# Side-chain changes in a minibinder against a Franconibacter ferritin-like protein

The target is a ferritin-like diiron domain-containing protein from Franconibacter.

Target sequence: MPTREIFQKLNAQVNREFNASHLYLRLSDWCTEHNLNGAATFLRNQAKNNVTQMMSLFDYMKQEGADPIIGATPVSACDCRSLEELFLRTLEDLKQRSASLSDLTLLAKDCHDDATCRVLESLAASHAENRQFLQALLEEVRAASREGVPLADTDRGFLNLVNYEHHSSV

Starting binder sequence: DDDDEEFVEHVIVIIAVFFGKDLTDEEIENLDDELMKELLELLKENFPNKYKELEERELIDKIDKEKLKKYLKIFKDD

The predicted pose of the binder on its target:
Amino acid sequence: MPTREIFQKLNAQVNREFNASHLYLRLSDWCTEHNLNGAATFLRNQAKNNVTQMMSLFDYMKQEGADPIIGATPVSACDCRSLEELFLRTLEDLKQRSASLSDLTLLAKDCHDDATCRVLESLAASHAENRQFLQALLEEVRAASREGVPLADTDRGFLNLVNYEHHSSV
Amino acid sequence: DDDDEEFVEHVIVIIAVFFGKDLTDEEIENLDDELMKELLELLKENFPNKYKELEERELIDKIDKEKLKKYLKIFKDD
């Protein structure tokens, strides 16, 4: 059974993951408002995938006898002015969530809490995949800017990437 | 105000994430007063502090049904 400190950090991680899903929904809405339907679809799919991973952690806590708490409303001050800023924001958010997850995983290992370690390692694998996709999308945006490719054409390319990702097992 | 709008959106996401999977396409599309009452009861049972804050700030009637419907559709079962 997880220690009290591990439960507190698990709950903090649940909230970080929930807040990320909310962030993705807000950024997807921004994309829709700017006729970037490829990016919007990608971000909706990311929100869904992140909720699935968050719920695995939430359900694990309940299985182990804790009652997870969804905390205060997150800071809403992200005003994106470009698709580049949008993907930079998602990468910074993911970096912060991964750092806290790594610290929690080290604590679980030090406590010899193997069940918690396995759950956290599954989430870490998901974070690594998400990082690779977000980095690739950021590079696509930067390359398009350097080459003078219209934003609408770049966004159409995201629809192709989303359709390919949908056919993959993740 | 902006703080109220952010809080209501936060609650909408909670409802969609935690309660949307069990709804049918027809229930979500219709999102009638009876379903809204059921969703608010689920919120009260599972997230009592959030419900109490909605009530105290007089925001229950301010829930954007179109945004709620949109997010329910996103988190509905595949």
């Amino acid at each position: 059974m997880p220690t009290r400190e591990i439960f507190q950090k698990l709950n903090a991680q649940v909230n970080r993951e929930f807040n990320a899903s909310h962030l993705y929904l807000r950024l997807s809405d921004w994309c829709t408002e700017h006729n970037l339907n490829g990016a919007a679809t990608f971000l909706r799919n990311q929100a869904k995938n992140n909720v699935t991973q968050m719920m695995s952690l939430f359900d694990y806590m309940k299985q182990e006898g804790a009652d997870p708490i969804i905390g205060a409303t997150p800071v809403s001050a992200c005003d994106c002015r470009s698709l580049e800023e949008l993907f930079l924001r998602t990468l910074e958010d993911l970096k912060q969530r991964s750092a806290s997850l790594s610290d929690l995983t080290l604590l679980a290992k030090d406590c010899h809490d193997d069940a918690t370690c396995r759950v956290l390692e599954s989430l870490a694998a998901s974070h690594a995949e998400n990082r690779q996709f977000l980095q690739a999308l950021l590079e696509e945006v930067r390359a398009a800017s350097r080459e003078g490719v219209p934003l609408a054409d770049t966004d159409r390319g995201f629809l192709n990437l989303v359709n390919y990702e949908h056919h993959s097992s993740v | 105000d902006d703080d109220d709008e952010e809080f209501v959106e936060h609650v909408i996401v909670i409802i969609a994430v935690f309660f949307g999977k069990d709804l049918t396409d027809e229930e979500i599309e219709n999102l009638d007063d009876e379903l809204m009452k059921e969703l608010l009861e689920l919120l009260k049972e599972n997230f009592p502090n959030k419900y109490k804050e909605l009530e105290e700030r007089e925001l229950i009637d301010k829930i954007d049904k179109e945004k709620l419907k949109k997010y329910l559709k996103i988190f509905k079962d595949d």

Every structure and binding outcome here comes from prediction, and nothing has been measured.

## p.His10Leu

Binder His10, in helix 1, lies against target Phe18, Thr73 and Pro74 and hydrogen-bonds to the backbone of target Gly71. Replacing it with leucine is predicted to weaken binding relative to the starting design.

Leu10 touches only target Phe18. Its side chain cannot form hydrogen bonds, and losing hold of the target's loop is the likely cost.

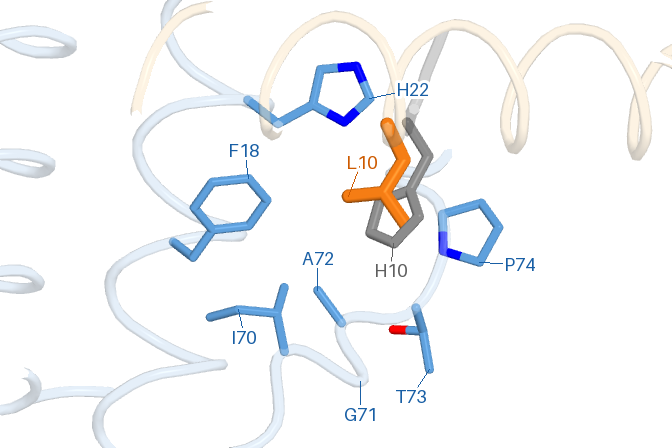
The p.His10Leu change near target Phe18, His22 and the Ile70–Pro74 loop, with the old side chain gray, the new one orange and target residues blue. Dashes in these pictures mark polar contacts in a single prediction; the text follows the consensus of the predictions, so the two can differ.

## p.Phe18Ile

The binder's own Phe18, also in helix 1, covers a hydrophobic patch of target Phe18, Met54, Met55, Phe58 and Ile70. Isoleucine here is predicted to weaken binding greatly.

Ile18 reaches only target Met55 and Phe58, which suggests that a smaller, branched side chain cannot span the patch as the ring does.

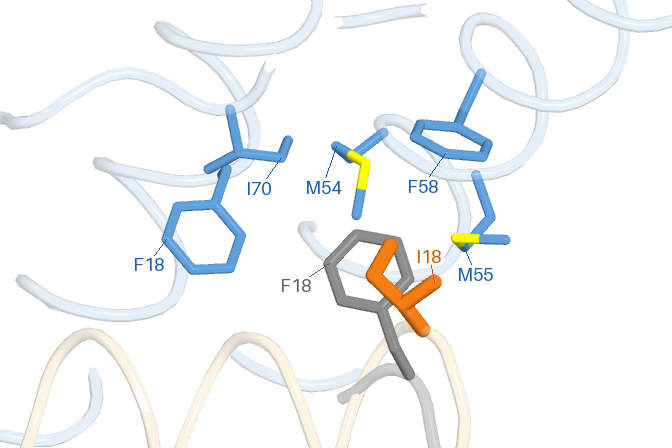
Binder p.Phe18Ile beside target Phe18, Met54, Met55, Phe58 and Ile70.

## p.Phe47Asp

Phe47 sits in a binder loop and rests on target Ile70. The change to aspartate is predicted to weaken binding.

Asp47 makes no lasting target contact, and binder Glu9 lets go of target His22. A short, charged side chain is probably a poor partner for the nonpolar Ile70.

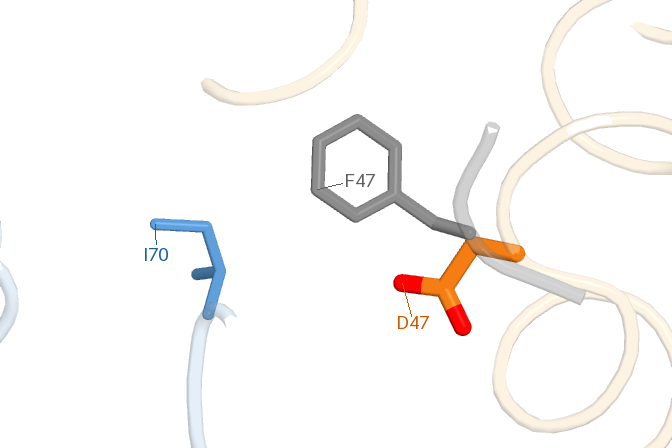
Binder p.Phe47Asp with target Ile70.

## p.Val13Trp

In helix 1, binder Val13 nestles among target Phe18, His22 and Leu25. A tryptophan in its place is predicted to weaken binding.

Trp13 keeps those partners and adds a hydrogen bond to target Ser21, but binder Tyr71 loses its hydrogen bond to target Asp29, and binder Phe75 leaves target Ala47. The large ring may gain local contact at the expense of how helix 5 sits.

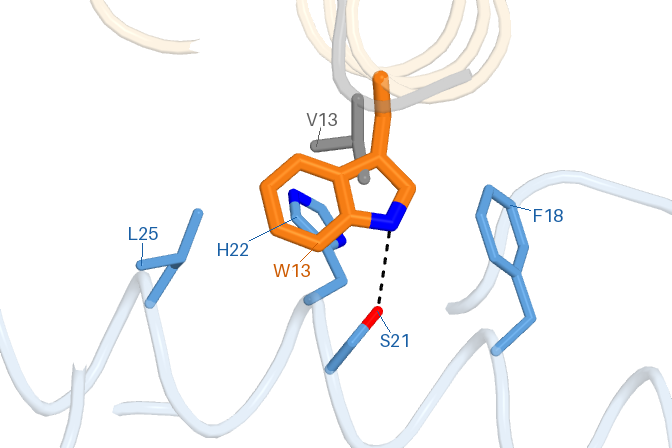
Binder p.Val13Trp among target Phe18, Ser21, His22 and Leu25.

## p.Glu9Gln

Binder Glu9, in helix 1, forms a salt bridge with target Arg26 and a hydrogen bond with target His22, while lying near the like-charged target Asp29. Neutralizing it to glutamine is predicted to weaken binding.

Gln9 merely leans on Arg26. The lost polar interactions apparently matter more than any relief from repulsion.

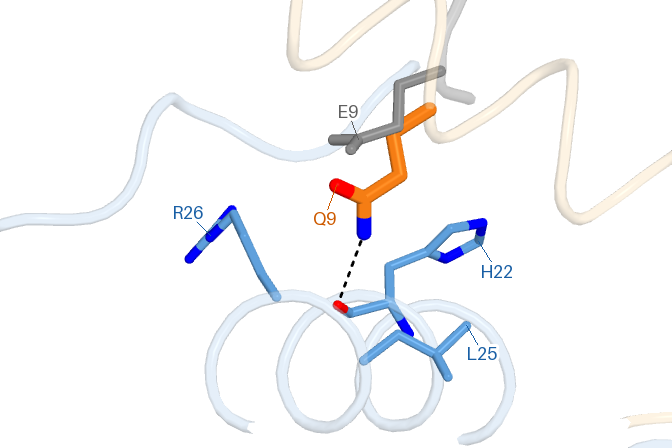
Binder p.Glu9Gln near target His22, Leu25 and Arg26.

## p.Val17Ile, p.Lys69Glu and p.Tyr71Arg

Binder Val17, in helix 1, touches target Phe18 and Val51. In binder helix 5, Lys69 has no stable target partner, while Tyr71 meets target Leu25 and hydrogen-bonds to target Asp29. Together, the changes are predicted to weaken binding.

Ile17 keeps the same partners, Glu69 stays out of contact, and Arg71 retains Leu25 while forming a salt bridge with Asp29. Binder Glu9, however, loses its bonds to target His22 and Arg26. That may outweigh the new bridge, though no single change can be blamed.

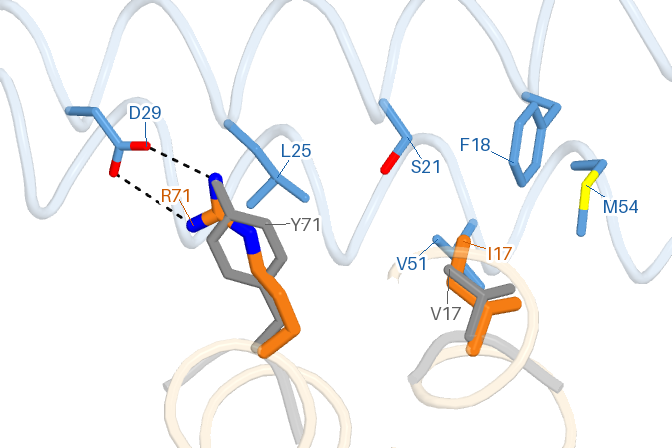
Binder p.Val17Ile and p.Tyr71Arg near target Phe18, Leu25, Asp29 and Val51.

## p.Phe47Leu

This variant puts leucine in place of binder Phe47, the loop residue resting on target Ile70. It is predicted to weaken binding sharply.

Leu47 only grazes Ile70, so hydrophobicity without the ring's reach seems insufficient. The contacts do not explain why leucine costs more than aspartate.

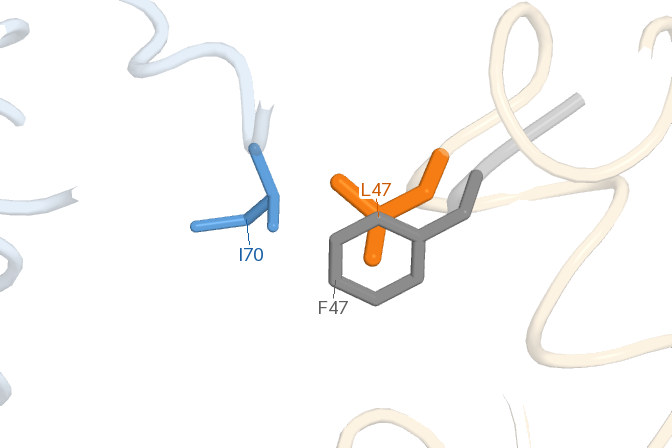
Binder p.Phe47Leu with target Ile70.

## p.Ile14Tyr

Binder Ile14, in helix 1, contacts target Phe18 and Ile70. Swapping it for tyrosine is predicted to weaken binding severely.

The variant has no reliable modelled placement on the target, so its contacts cannot be read. One plausible cause is too little room for the ring.

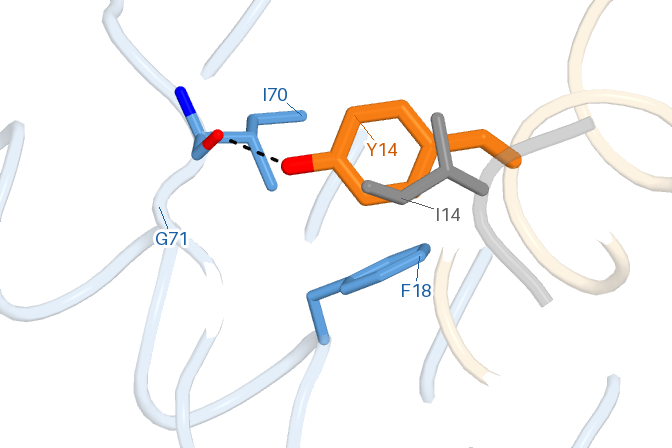
Binder p.Ile14Tyr with target Phe18, Ile70 and Gly71.

## p.Ile14Trp

The same binder Ile14, against target Phe18 and Ile70, now becomes tryptophan. This too is predicted to weaken binding greatly.

Trp14 reaches both partners, but binder His10 loses its links to target Gly71 and Thr73, and binder Val13 parts from target His22. The extra bulk seems to unsettle its neighbors.

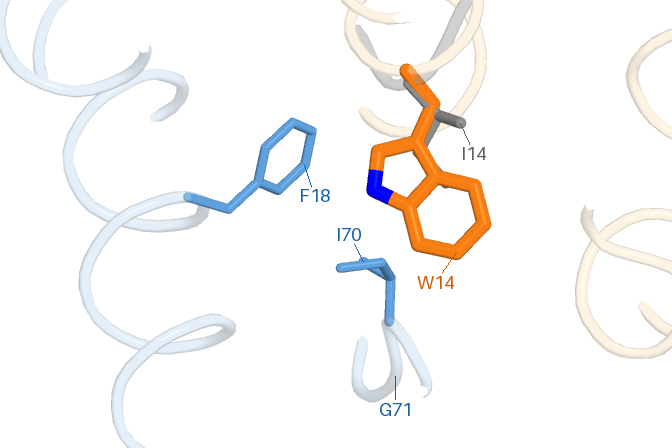
Binder p.Ile14Trp with target Phe18, Ile70 and Gly71.

## p.Phe7Thr

Binder Phe7, early in helix 1, only brushes target Thr73. Threonine here is predicted to strengthen binding, and this variant replaces the starting design as the best design so far.

Thr7 has no persistent target contact. Binder His10 gains target His22 but loses Thr73, and both it and binder Lys50 lose hydrogen bonds to the target Gly71 backbone. These shifts do not readily explain the gain.

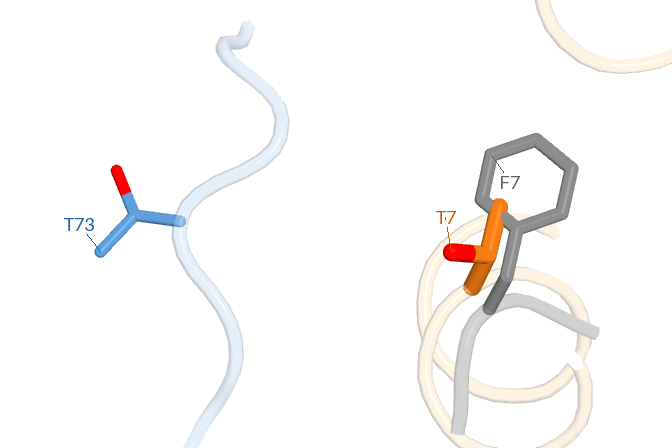
Binder p.Phe7Thr with target Thr73.

## p.Phe18Glu, p.Lys70Ile and p.Asp77Glu

Binder Phe18 covers the target's hydrophobic patch, binder Lys70 in helix 5 forms a salt bridge with target Asp29, and Asp77 in the binder's tail skims target Lys48. Against the best design so far, this combination is predicted to weaken binding by a wide margin.

No dependable binding arrangement emerges. Putting a charge on the nonpolar patch and removing a salt bridge could both contribute, but their effects cannot be separated.

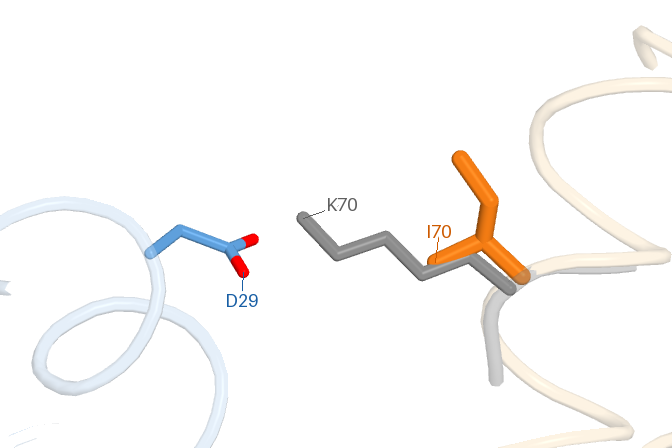
Binder p.Lys70Ile near target Asp29, with the variant laid onto the earlier design's pose.

## p.Phe18Leu, p.Lys50Gln and p.Glu53Arg

Binder Phe18, on the hydrophobic patch, changes along with two residues of binder helix 4: Lys50, now in marginal contact with target Ile70 and Gly71, and Glu53, which has no regular target partner. The set is predicted to weaken binding drastically.

Again the binder's placement is uncertain. Loss of the aromatic ring is a reasonable suspect given p.Phe18Ile, although the helix 4 changes may share responsibility.

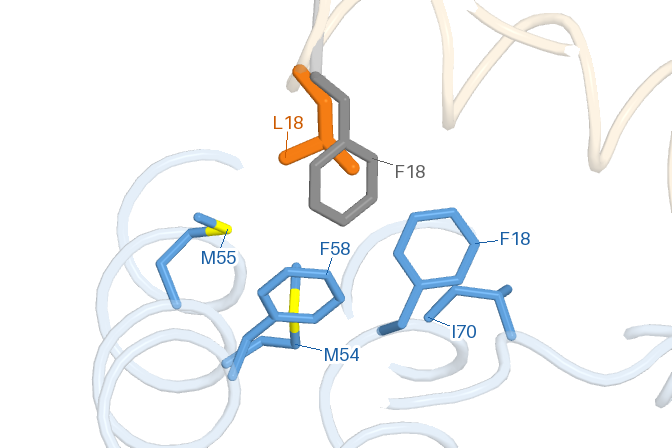
Binder p.Phe18Leu near target Phe18, Met54, Met55, Phe58 and Ile70, with the variant laid onto the earlier design's pose.

## p.Glu6Asp, p.Lys50Ile and p.Asp78Asn

Binder Glu6, in helix 1, forms a salt bridge with target Arg26. Binder Lys50 grazes target Ile70 and Gly71, and the binder's last residue, Asp78, scarcely meets target Lys48. Changing all three is predicted to strengthen binding, so they join p.Phe7Thr in the best design so far.

Asp6 keeps the bridge and adds target Pro74, Ile50 settles on Ile70, and Asn78 lies against Lys48. Binder His10 also touches target Ala72 and hydrogen-bonds to the target backbone at Gly71 and Thr73. A closer fit along this loop probably helps, but the credit belongs to the set.

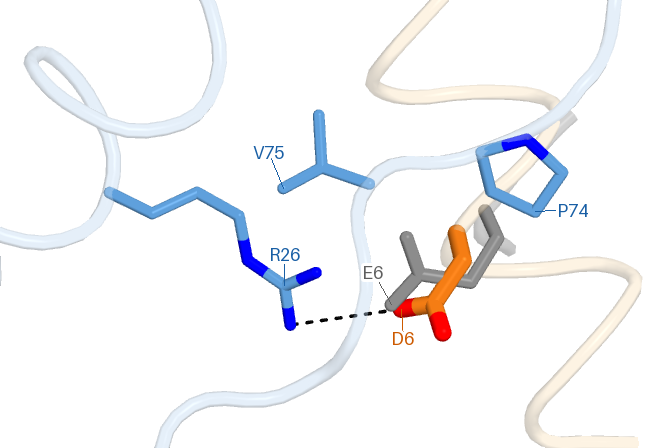
Binder p.Glu6Asp near target Arg26, Pro74 and Val75.

## p.Ile14Val

Binder Ile14 still touches target Phe18 and Ile70, and valine shortens it by one carbon. The trim is predicted to strengthen binding and is carried forward.

Val14 contacts only target Phe18, and binder His10 releases target Thr73. Meanwhile, binder Ile50 gains target Gly71 and binder Glu53 reaches target Ala72. Taken with the tyrosine and tryptophan variants, this suggests a cramped position where less bulk lets helix 4 meet the target's loop.

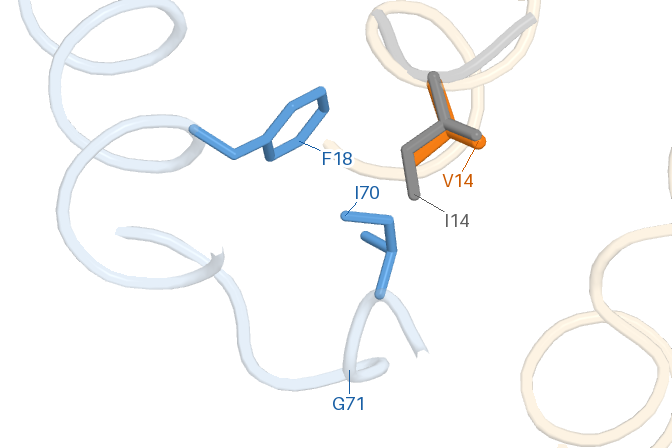
Binder p.Ile14Val with target Phe18, Ile70 and Gly71.

## p.Thr7Leu

Binder Thr7 now makes glancing contact with target Ala72 and Pro74. Leucine leaves predicted binding about the same, so threonine stays.

Leu7 touches those residues just as lightly, probably too little for its added hydrophobic surface to matter.

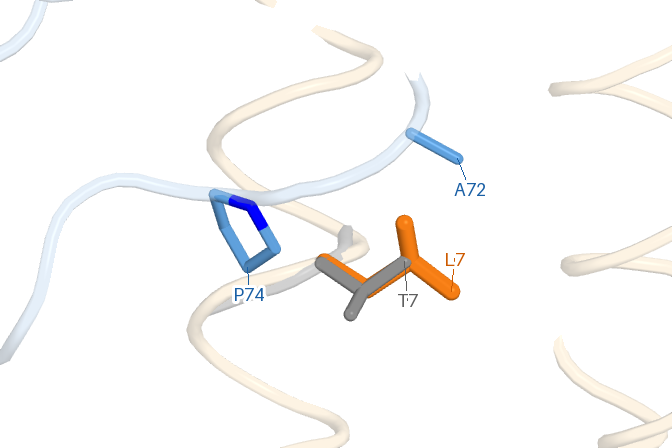
Binder p.Thr7Leu near target Ala72 and Pro74.

## p.Asp22Glu

Asp22 lies in a binder loop with no sustained target contact. With glutamate, predicted binding is essentially unchanged, and the change is not kept.

Glu22 likewise has no partner, although binder His10 regains target Thr73. Keeping the same charge away from the interface presumably alters little.

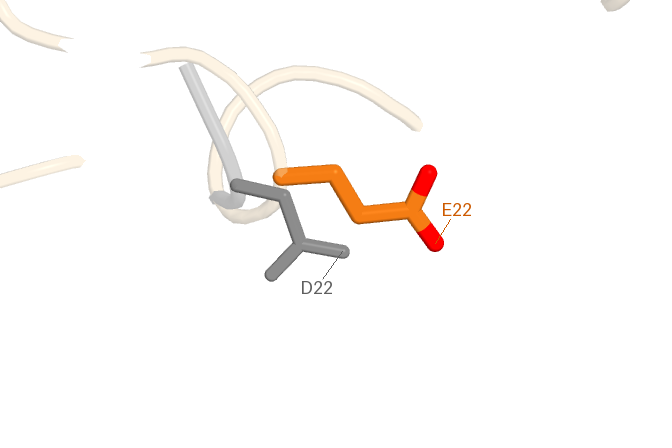
Binder p.Asp22Glu, with no target residue close enough to draw.

## p.His10Tyr, p.Val13His and p.Phe75Leu

Binder His10 contacts target Phe18, Ala72 and Pro74 and hydrogen-bonds to the target Gly71 backbone. Binder Val13 meets target Phe18, His22 and Leu25, while binder Phe75, in helix 5, rests on target Leu25, Lys48 and Val51. This variant is predicted to weaken binding greatly.

Tyr10 and Leu75 preserve their predecessors' contacts and add others, while His13 trades Leu25 for a hydrogen bond to target Ser21. Elsewhere, binder Asn49 loses a hydrogen bond to the target Ile70 backbone, and binder Ile50 leaves Gly71. A ring at binder position 13 may again fit poorly, but this variant does not isolate it.

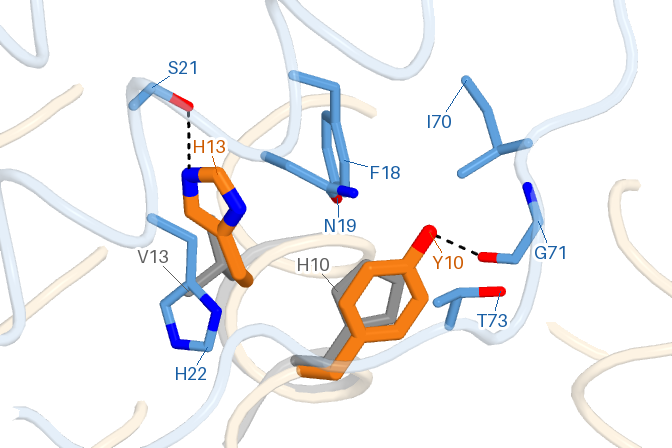
Binder p.His10Tyr and p.Val13His near target Phe18, Ser21, His22, Gly71 and Thr73.

## The resulting design and what the target favors

The best design overall carries p.Glu6Asp, p.Phe7Thr, p.Ile14Val, p.Lys50Ile and p.Asp78Asn. Together they are predicted to strengthen binding greatly over the start, and the interface is modelled with confidence.

Final binder sequence: DDDDEDTVEHVIVVIAVFFGKDLTDEEIENLDDELMKELLELLKENFPNIYKELEERELIDKIDKEKLKKYLKIFKDN

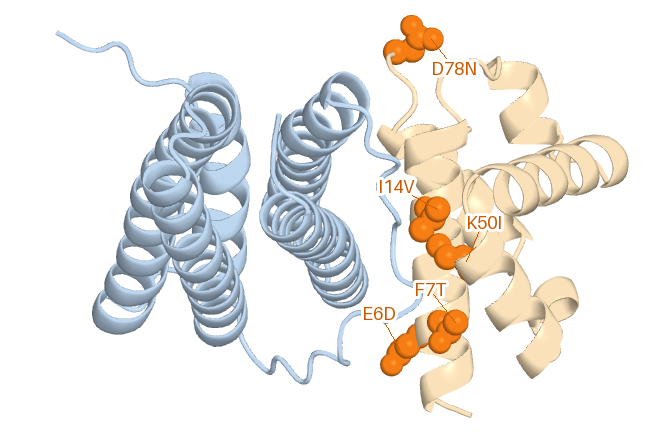
The whole final complex, with the target pale blue, the binder pale orange and side chains that differ from the start as orange spheres.

The predictions favor a binder helix 1 with small hydrophobic side chains at positions 13, 14 and 17, all valines gathered around target Phe18. Beside them, binder Phe18 supplies an aromatic ring that extends across target Met54, Met55, Phe58 and Ile70.

Along the target's Ile70–Pro74 loop, they favor binder Phe47 for nonpolar contact and binder His10 for packing combined with a backbone hydrogen bond. Binder Asn49, Ile50 and Glu53 extend that contact, although none is tested alone.

Around this core, acidic binder residues 6 and 9 pair with target Arg26, and binder Lys70 and Tyr71 engage target Asp29. Binder Ile74 and Phe75 provide nonpolar cover for target Leu25 and Lys48. These helix 5 roles rest on modelled contacts rather than isolated changes.

The predictions disfavor large rings at binder positions 13 and 14, loss of the phenylalanines at 18 and 47, and removal of the polar interactions at 9 and 10. They also argue against accepting a new hydrogen bond or salt bridge when it comes at the cost of established contacts elsewhere.